Student: Barstar, the inhibitor of barnase, offers a site where exposed aromatic and aliphatic side chains lie among charges of both signs. How can a binder cover the greasy parts while satisfying the polar ones?

The target sequence is: MIDLQVRTELGDTVARGDRGFDWTQEFIDLDRSVYPLLSGVCAYLDTVFNQRQVPMLLEELDRLPEGRVLSEASRGEIRRLCSMVSERSHCYLWFVGD

The starting minibinder, of 85 residues, is: SAFAALSEANQIKAVRAAGANIINQLENDGPEMSNSELALIVRNARQLRREMRRSKSKKVRKMAREYKREIERQLARLGIFLPIQ

Modelled complex:
């Protein structure tokens, strides 16, 4: 299970996704040459993206095969939190592993 | 842990993807990163090293060591001389 959060530089959580998403075999099998950012997300580490990476991350989401890898609900949550990171300096998108 | 439950093949994929992500961030965005951003990268690199060092796979342990060395090299190019461990 991977949880989504927006955190400040000091580690304070200012937003959360409603639930996480599973680190499925489809996600594990993402082609790194096509999905350099998403493919680095895993269930055993925290993965942090900054404001400058948000446009690239959103492009990767748009390239995902429809109905595969991530549900539309999860894609919507990631897009919503990315919007928050884009609009506020010193906020970071966290994919929190366990 | 979630990592230890993975097959060797999936551990290899995870180490390669996470390690390459960290290295790409340092190579492409490193000069523009704040100290706070670099601290997060170092924290993630240390967590990656800690989890992978405990793998029963010799290949995974070797890969983790290689990523450690490359990450330390990239940090040094940015003037940061911190061991990943």

Tutor: All structures and binding effects here are computed, not measured, and may be mistaken. The binder's first helix runs past barstar's Trp23, Arg32 and Arg52, while its second lies against barstar's Asp46, Val48, Tyr92 and Trp94, all in strands. Each mutant is built on the running best and compared with it.

Student: What happens with A18G in the first helix and L40F in the second?

Tutor: Predicted binding is weaker. Binder Ala18 grazes barstar's Gly40 and Leu45, and binder Leu40 rests on barstar's Val48 and Trp94. The mutant cannot be placed reliably. Glycine may loosen the helix, or phenylalanine may be too bulky, but the effects cannot be separated.

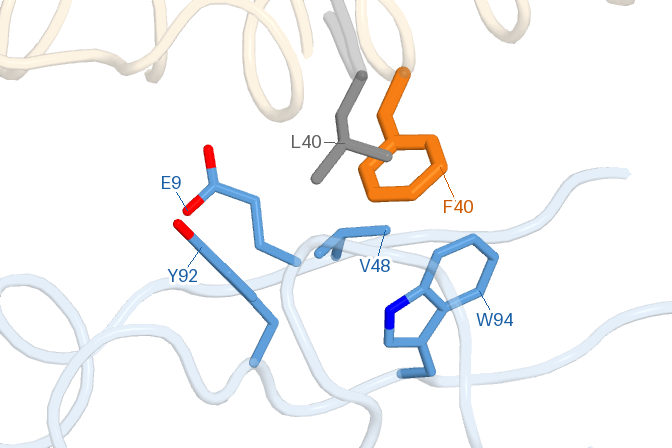
L40F beside barstar's Val48, Tyr92 and Trp94, with the old side chain gray, the new one orange and target residues blue. The close-ups each come from a single predicted structure, whose polar contacts are dashed; the text counts only contacts that most of the models share.

Student: What about E37D, in the second helix?

Tutor: It is predicted to improve binding and becomes the running best. Glutamate hydrogen-bonds to barstar's Asn50 and touches its Tyr92. Aspartate keeps the ring contact, hydrogen-bonds to that tyrosine instead, and forms a salt bridge with barstar's Arg52. The shorter side chain seems to position the charge better.

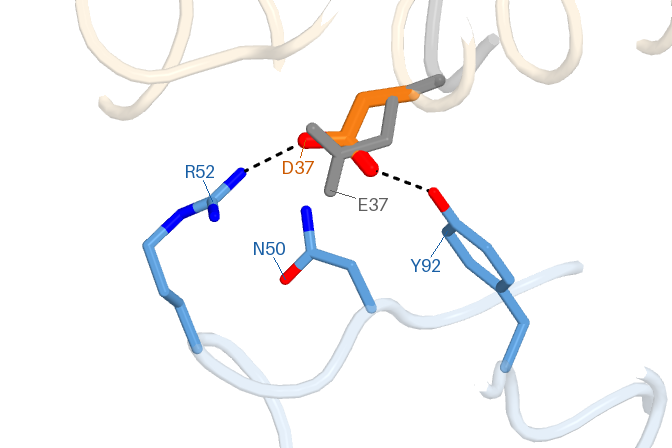
E37D with barstar's Asn50, Arg52 and Tyr92.

Student: And D29P, in the first helix?

Tutor: A large predicted loss. Aspartate hydrogen-bonds to barstar's Asn50 and pairs with its Arg52, whereas proline hardly reaches that arginine. Binder Asp37 also loses its salt bridge. Besides removing a charge, proline may distort the helix.

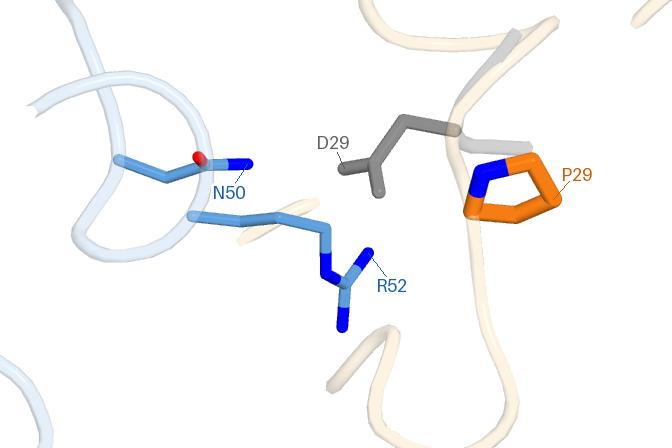
D29P with barstar's Asn50 and Arg52.

Student: How does K13Y, earlier in that helix, fare?

Tutor: Predicted binding is much weaker, and no dependable arrangement emerges. Lysine lies against barstar's Ile28 and forms a salt bridge with its Asp29. Tyrosine cannot supply that charge, and its ring may fit poorly.

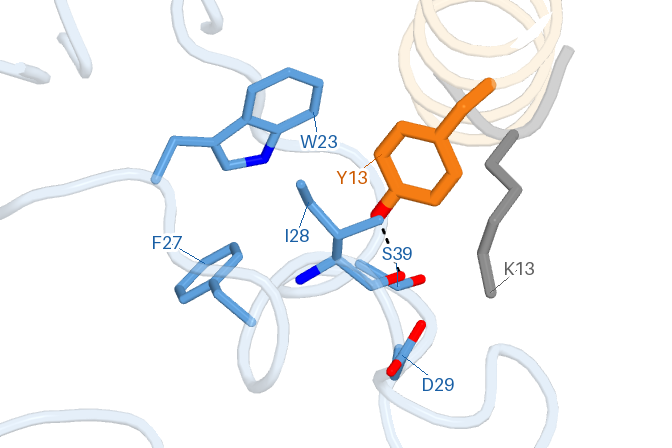
K13Y with barstar's Trp23, Ile28 and Asp29.

Student: What does Q25L do in the same helix?

Tutor: It is computed to be strongly unfavorable. Glutamine sits against barstar's Gln53, so leucine may be too greasy for this polar neighbor. With the mutant's placement uncertain, that remains an inference.

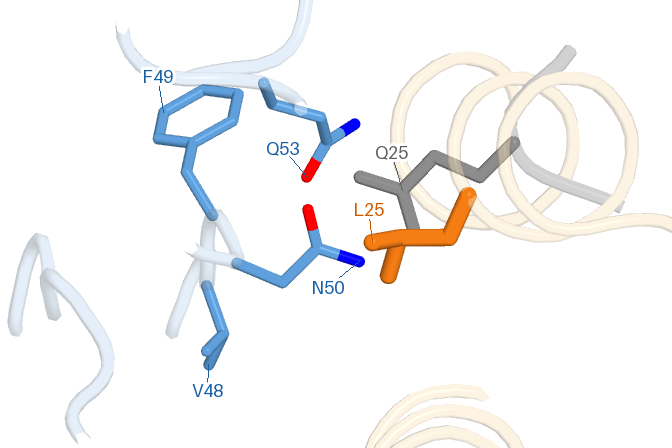
Q25L with barstar's Val48, Asn50 and Gln53.

Student: Suppose Q25K comes with S36M, in the second helix?

Tutor: That mutant is predicted to bind more weakly. Lysine gains hydrogen bonds to barstar's Gln53 and Val48 backbone. Methionine touches barstar's Thr8 and Glu9 but gives up serine's hydrogen bond to the latter. Binder Asp37 also loses its salt bridge and a hydrogen bond to barstar's Tyr92, which may outweigh the gains. Neither replacement can be blamed alone.

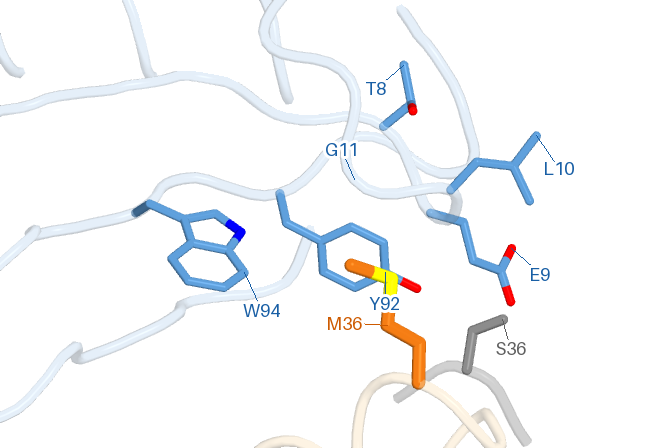
S36M with barstar's Thr8, Glu9 and Tyr92.

Student: What about A20R, in the first helix?

Tutor: It is predicted to impair binding severely. Alanine nestles against barstar's Arg32. The mutant gives no trustworthy complex, but a second arginine there would plausibly bring crowding and charge repulsion.

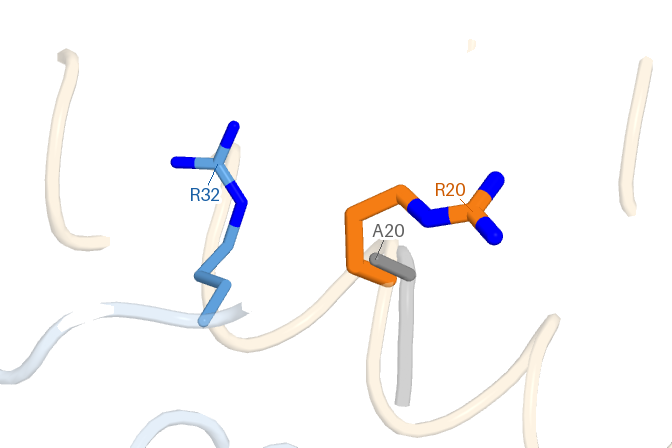
A20R with barstar's Arg32.

Student: And E32H, late in that helix?

Tutor: Predicted binding is about the same, so the running best stands. Histidine leans on barstar's Arg52 as glutamate does, suggesting that this contact does not need a negative charge.

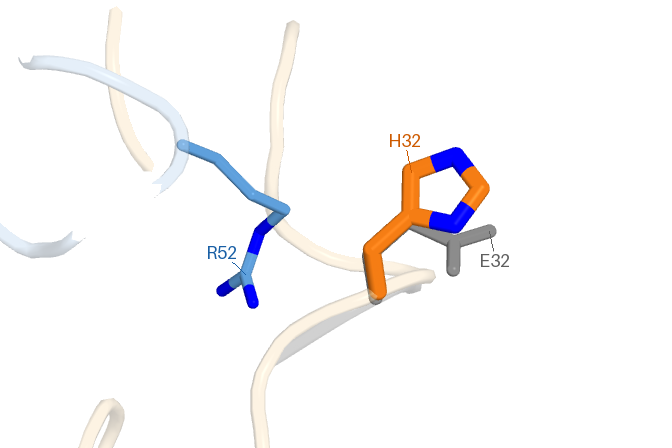
E32H with barstar's Arg52.

Student: What comes of N44M, in the second helix?

Tutor: A large predicted gain, and it joins E37D in the running best. Asparagine only skims barstar's Asp46, Thr47 and Val48, while methionine settles onto the latter two. Its flexible, nonpolar chain probably covers this strand better. Binder Gln25 also gains hydrogen bonds to barstar's Gln53 and Val48 backbone.

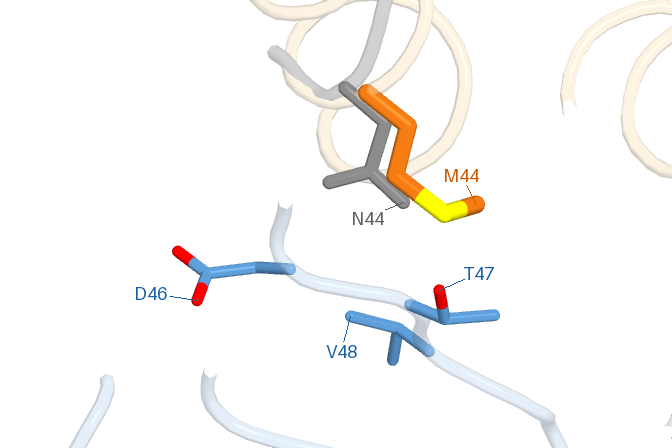
N44M with barstar's Asp46, Thr47 and Val48.

Student: How about A2G, in the opening loop, with A17G in the first helix?

Tutor: This mutant is predicted to bind more tightly, and both replacements carry forward. The alanines rest on barstar's Tyr44 and Ser39 respectively, whereas the glycines only brush the target. The contacts do not explain the gain or show which replacement matters.

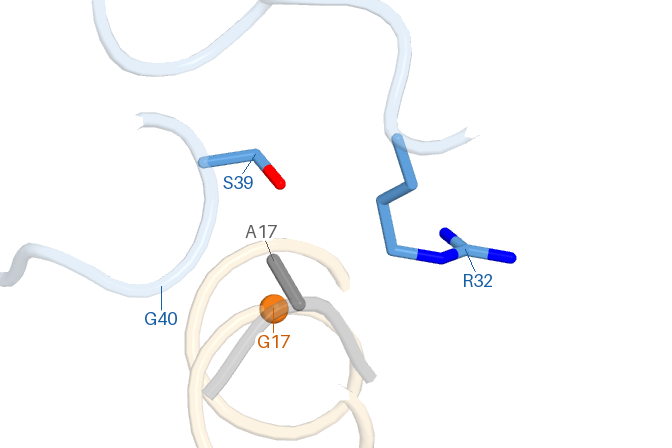
A17G with barstar's Arg32, Ser39 and Gly40.

Student: What does N21L do, midway along the first helix?

Tutor: It leaves predicted binding essentially unchanged and is not kept. Asparagine touches barstar's Gly40, and leucine reaches its Leu37 and Phe49 as well. Binder Gln25, however, loses its hydrogen bond to the target backbone, perhaps offsetting the added packing.

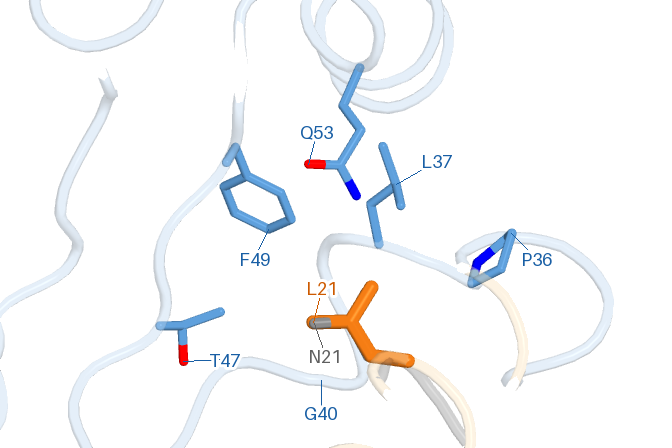
N21L with barstar's Leu37, Gly40 and Phe49.

Student: And S36Q with L48K, both in the second helix?

Tutor: Together they are computed to be very unfavorable. Glutamine preserves serine's hydrogen bond to barstar's Glu9. Leucine scarcely meets barstar's Leu45, while lysine lies against it and bonds to the target's Asp46 backbone. But binder Arg43 loses its salt bridge to that aspartate, binder Phe3 leaves barstar's Tyr44, and binder Asp37 loses a backbone hydrogen bond with barstar's Tyr92. Such scattered losses suggest a shifted fit, attributable to either replacement or both.

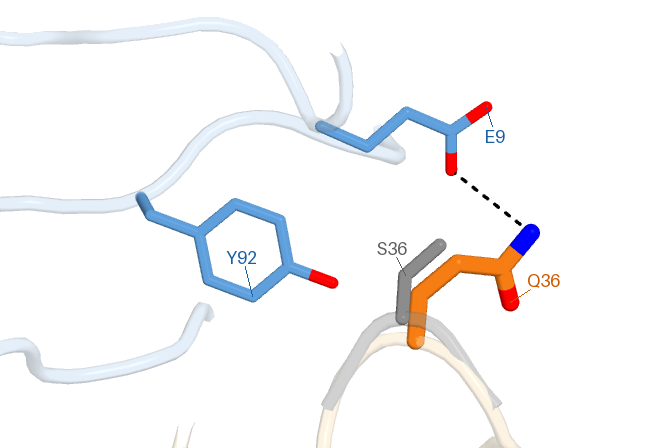
S36Q with barstar's Glu9 and Tyr92.

Student: What about R43Y, in the same helix?

Tutor: It is computed to be roughly neutral, so arginine stays. Tyrosine trades the salt bridge with barstar's Asp46 for a hydrogen bond and packing, and still touches its Trp94. The new contacts apparently compensate.

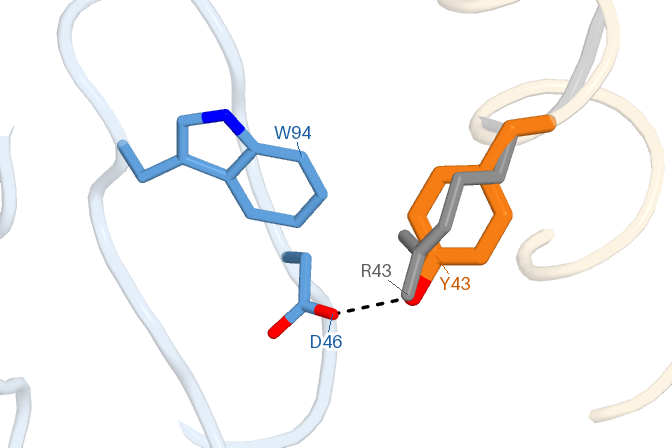
R43Y with barstar's Asp46 and Trp94.

Student: How does D37M, near that helix's start, turn out?

Tutor: Predicted binding is far weaker. Methionine touches barstar's Asn50 and Tyr92, but aspartate's hydrogen bonds to that tyrosine and its salt bridge to barstar's Arg52 disappear. Packing seems a poor substitute for a well-placed carboxylate here.

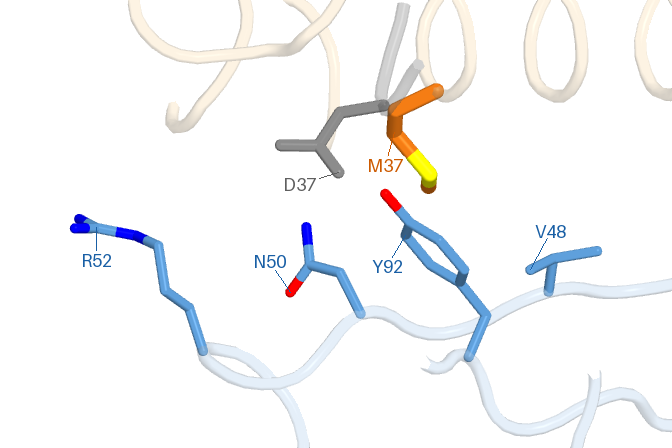
D37M with barstar's Asn50, Arg52 and Tyr92.

Student: What if N21L is combined with E32R in the first helix?

Tutor: There is no clear predicted change, and neither is kept. Leucine again adds contact with barstar's Leu37 and Phe49 while binder Gln25 loses its bond to the target backbone. Arginine puts a like charge near barstar's Arg52, with no evident net cost to the pair.

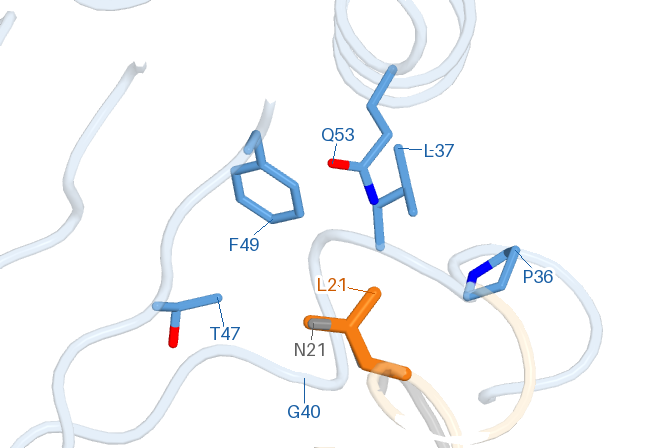
N21L with barstar's Leu37, Phe49 and Gln53.

Student: And E32R alone?

Tutor: Predicted binding holds about level, and the running best remains. Like glutamate, arginine lies against barstar's Arg52, despite their matching charges. Surrounding water may soften the repulsion.

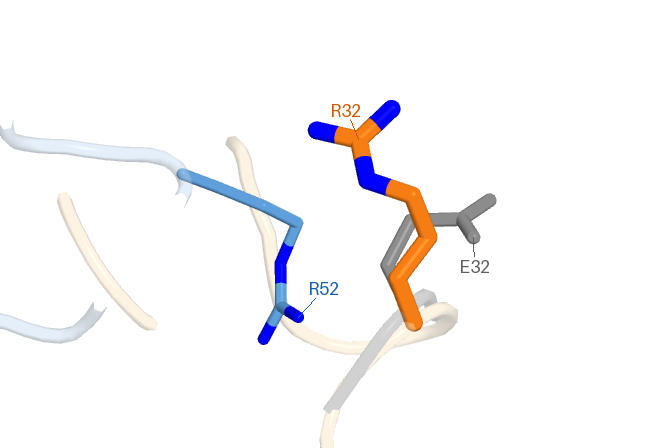
E32R with barstar's Arg52.

Student: What does S36A do in the second helix?

Tutor: It makes little predicted difference, so serine stays. Alanine still touches barstar's Glu9 without serine's hydrogen bond, suggesting that this bond contributes little.

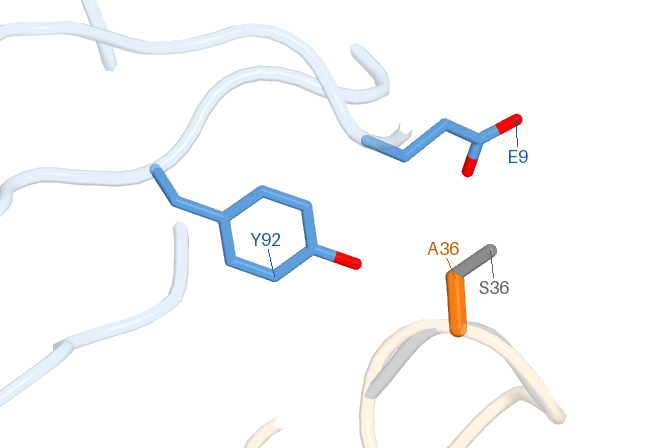
S36A with barstar's Glu9 and Tyr92.

Student: Which design is best overall?

Tutor: The one carrying A2G, A17G, E37D and N44M. Its predicted binding is much stronger than the starting design's, and its interface is modelled with confidence.

Its sequence is: SGFAALSEANQIKAVRGAGANIINQLENDGPEMSNSDLALIVRMARQLRREMRRSKSKKVRKMAREYKREIERQLARLGIFLPIQ

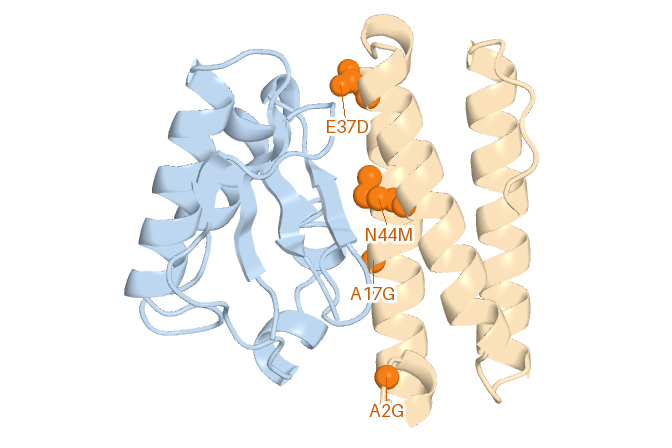
The whole final complex, with barstar pale blue, the binder pale orange and the side chains that differ from the start as orange spheres.

Student: So what does this target want from a binder?

Tutor: The predictions favor aspartates at binder positions 29 and 37, around barstar's Arg52, and a flexible nonpolar side chain, methionine, at position 44 over barstar's Thr47 and Val48. They also favor keeping the binder's positive Lys13 opposite barstar's Asp29, its small Ala20 against barstar's Arg32, and its polar Gln25 beside barstar's Gln53. Glycines at binder positions 2 and 17 are favored as a pair, for unclear reasons, while positions 21, 32 and 43 tolerate the replacements tried, and 36 accepts alanine.

The predictions argue against proline at binder position 29, arginine at 20, and exchanging the charged or polar groups at 13, 25 and 37 for greasier ones. Added nonpolar contact is not enough by itself: it appears most useful where it leaves the surrounding polar pairings intact.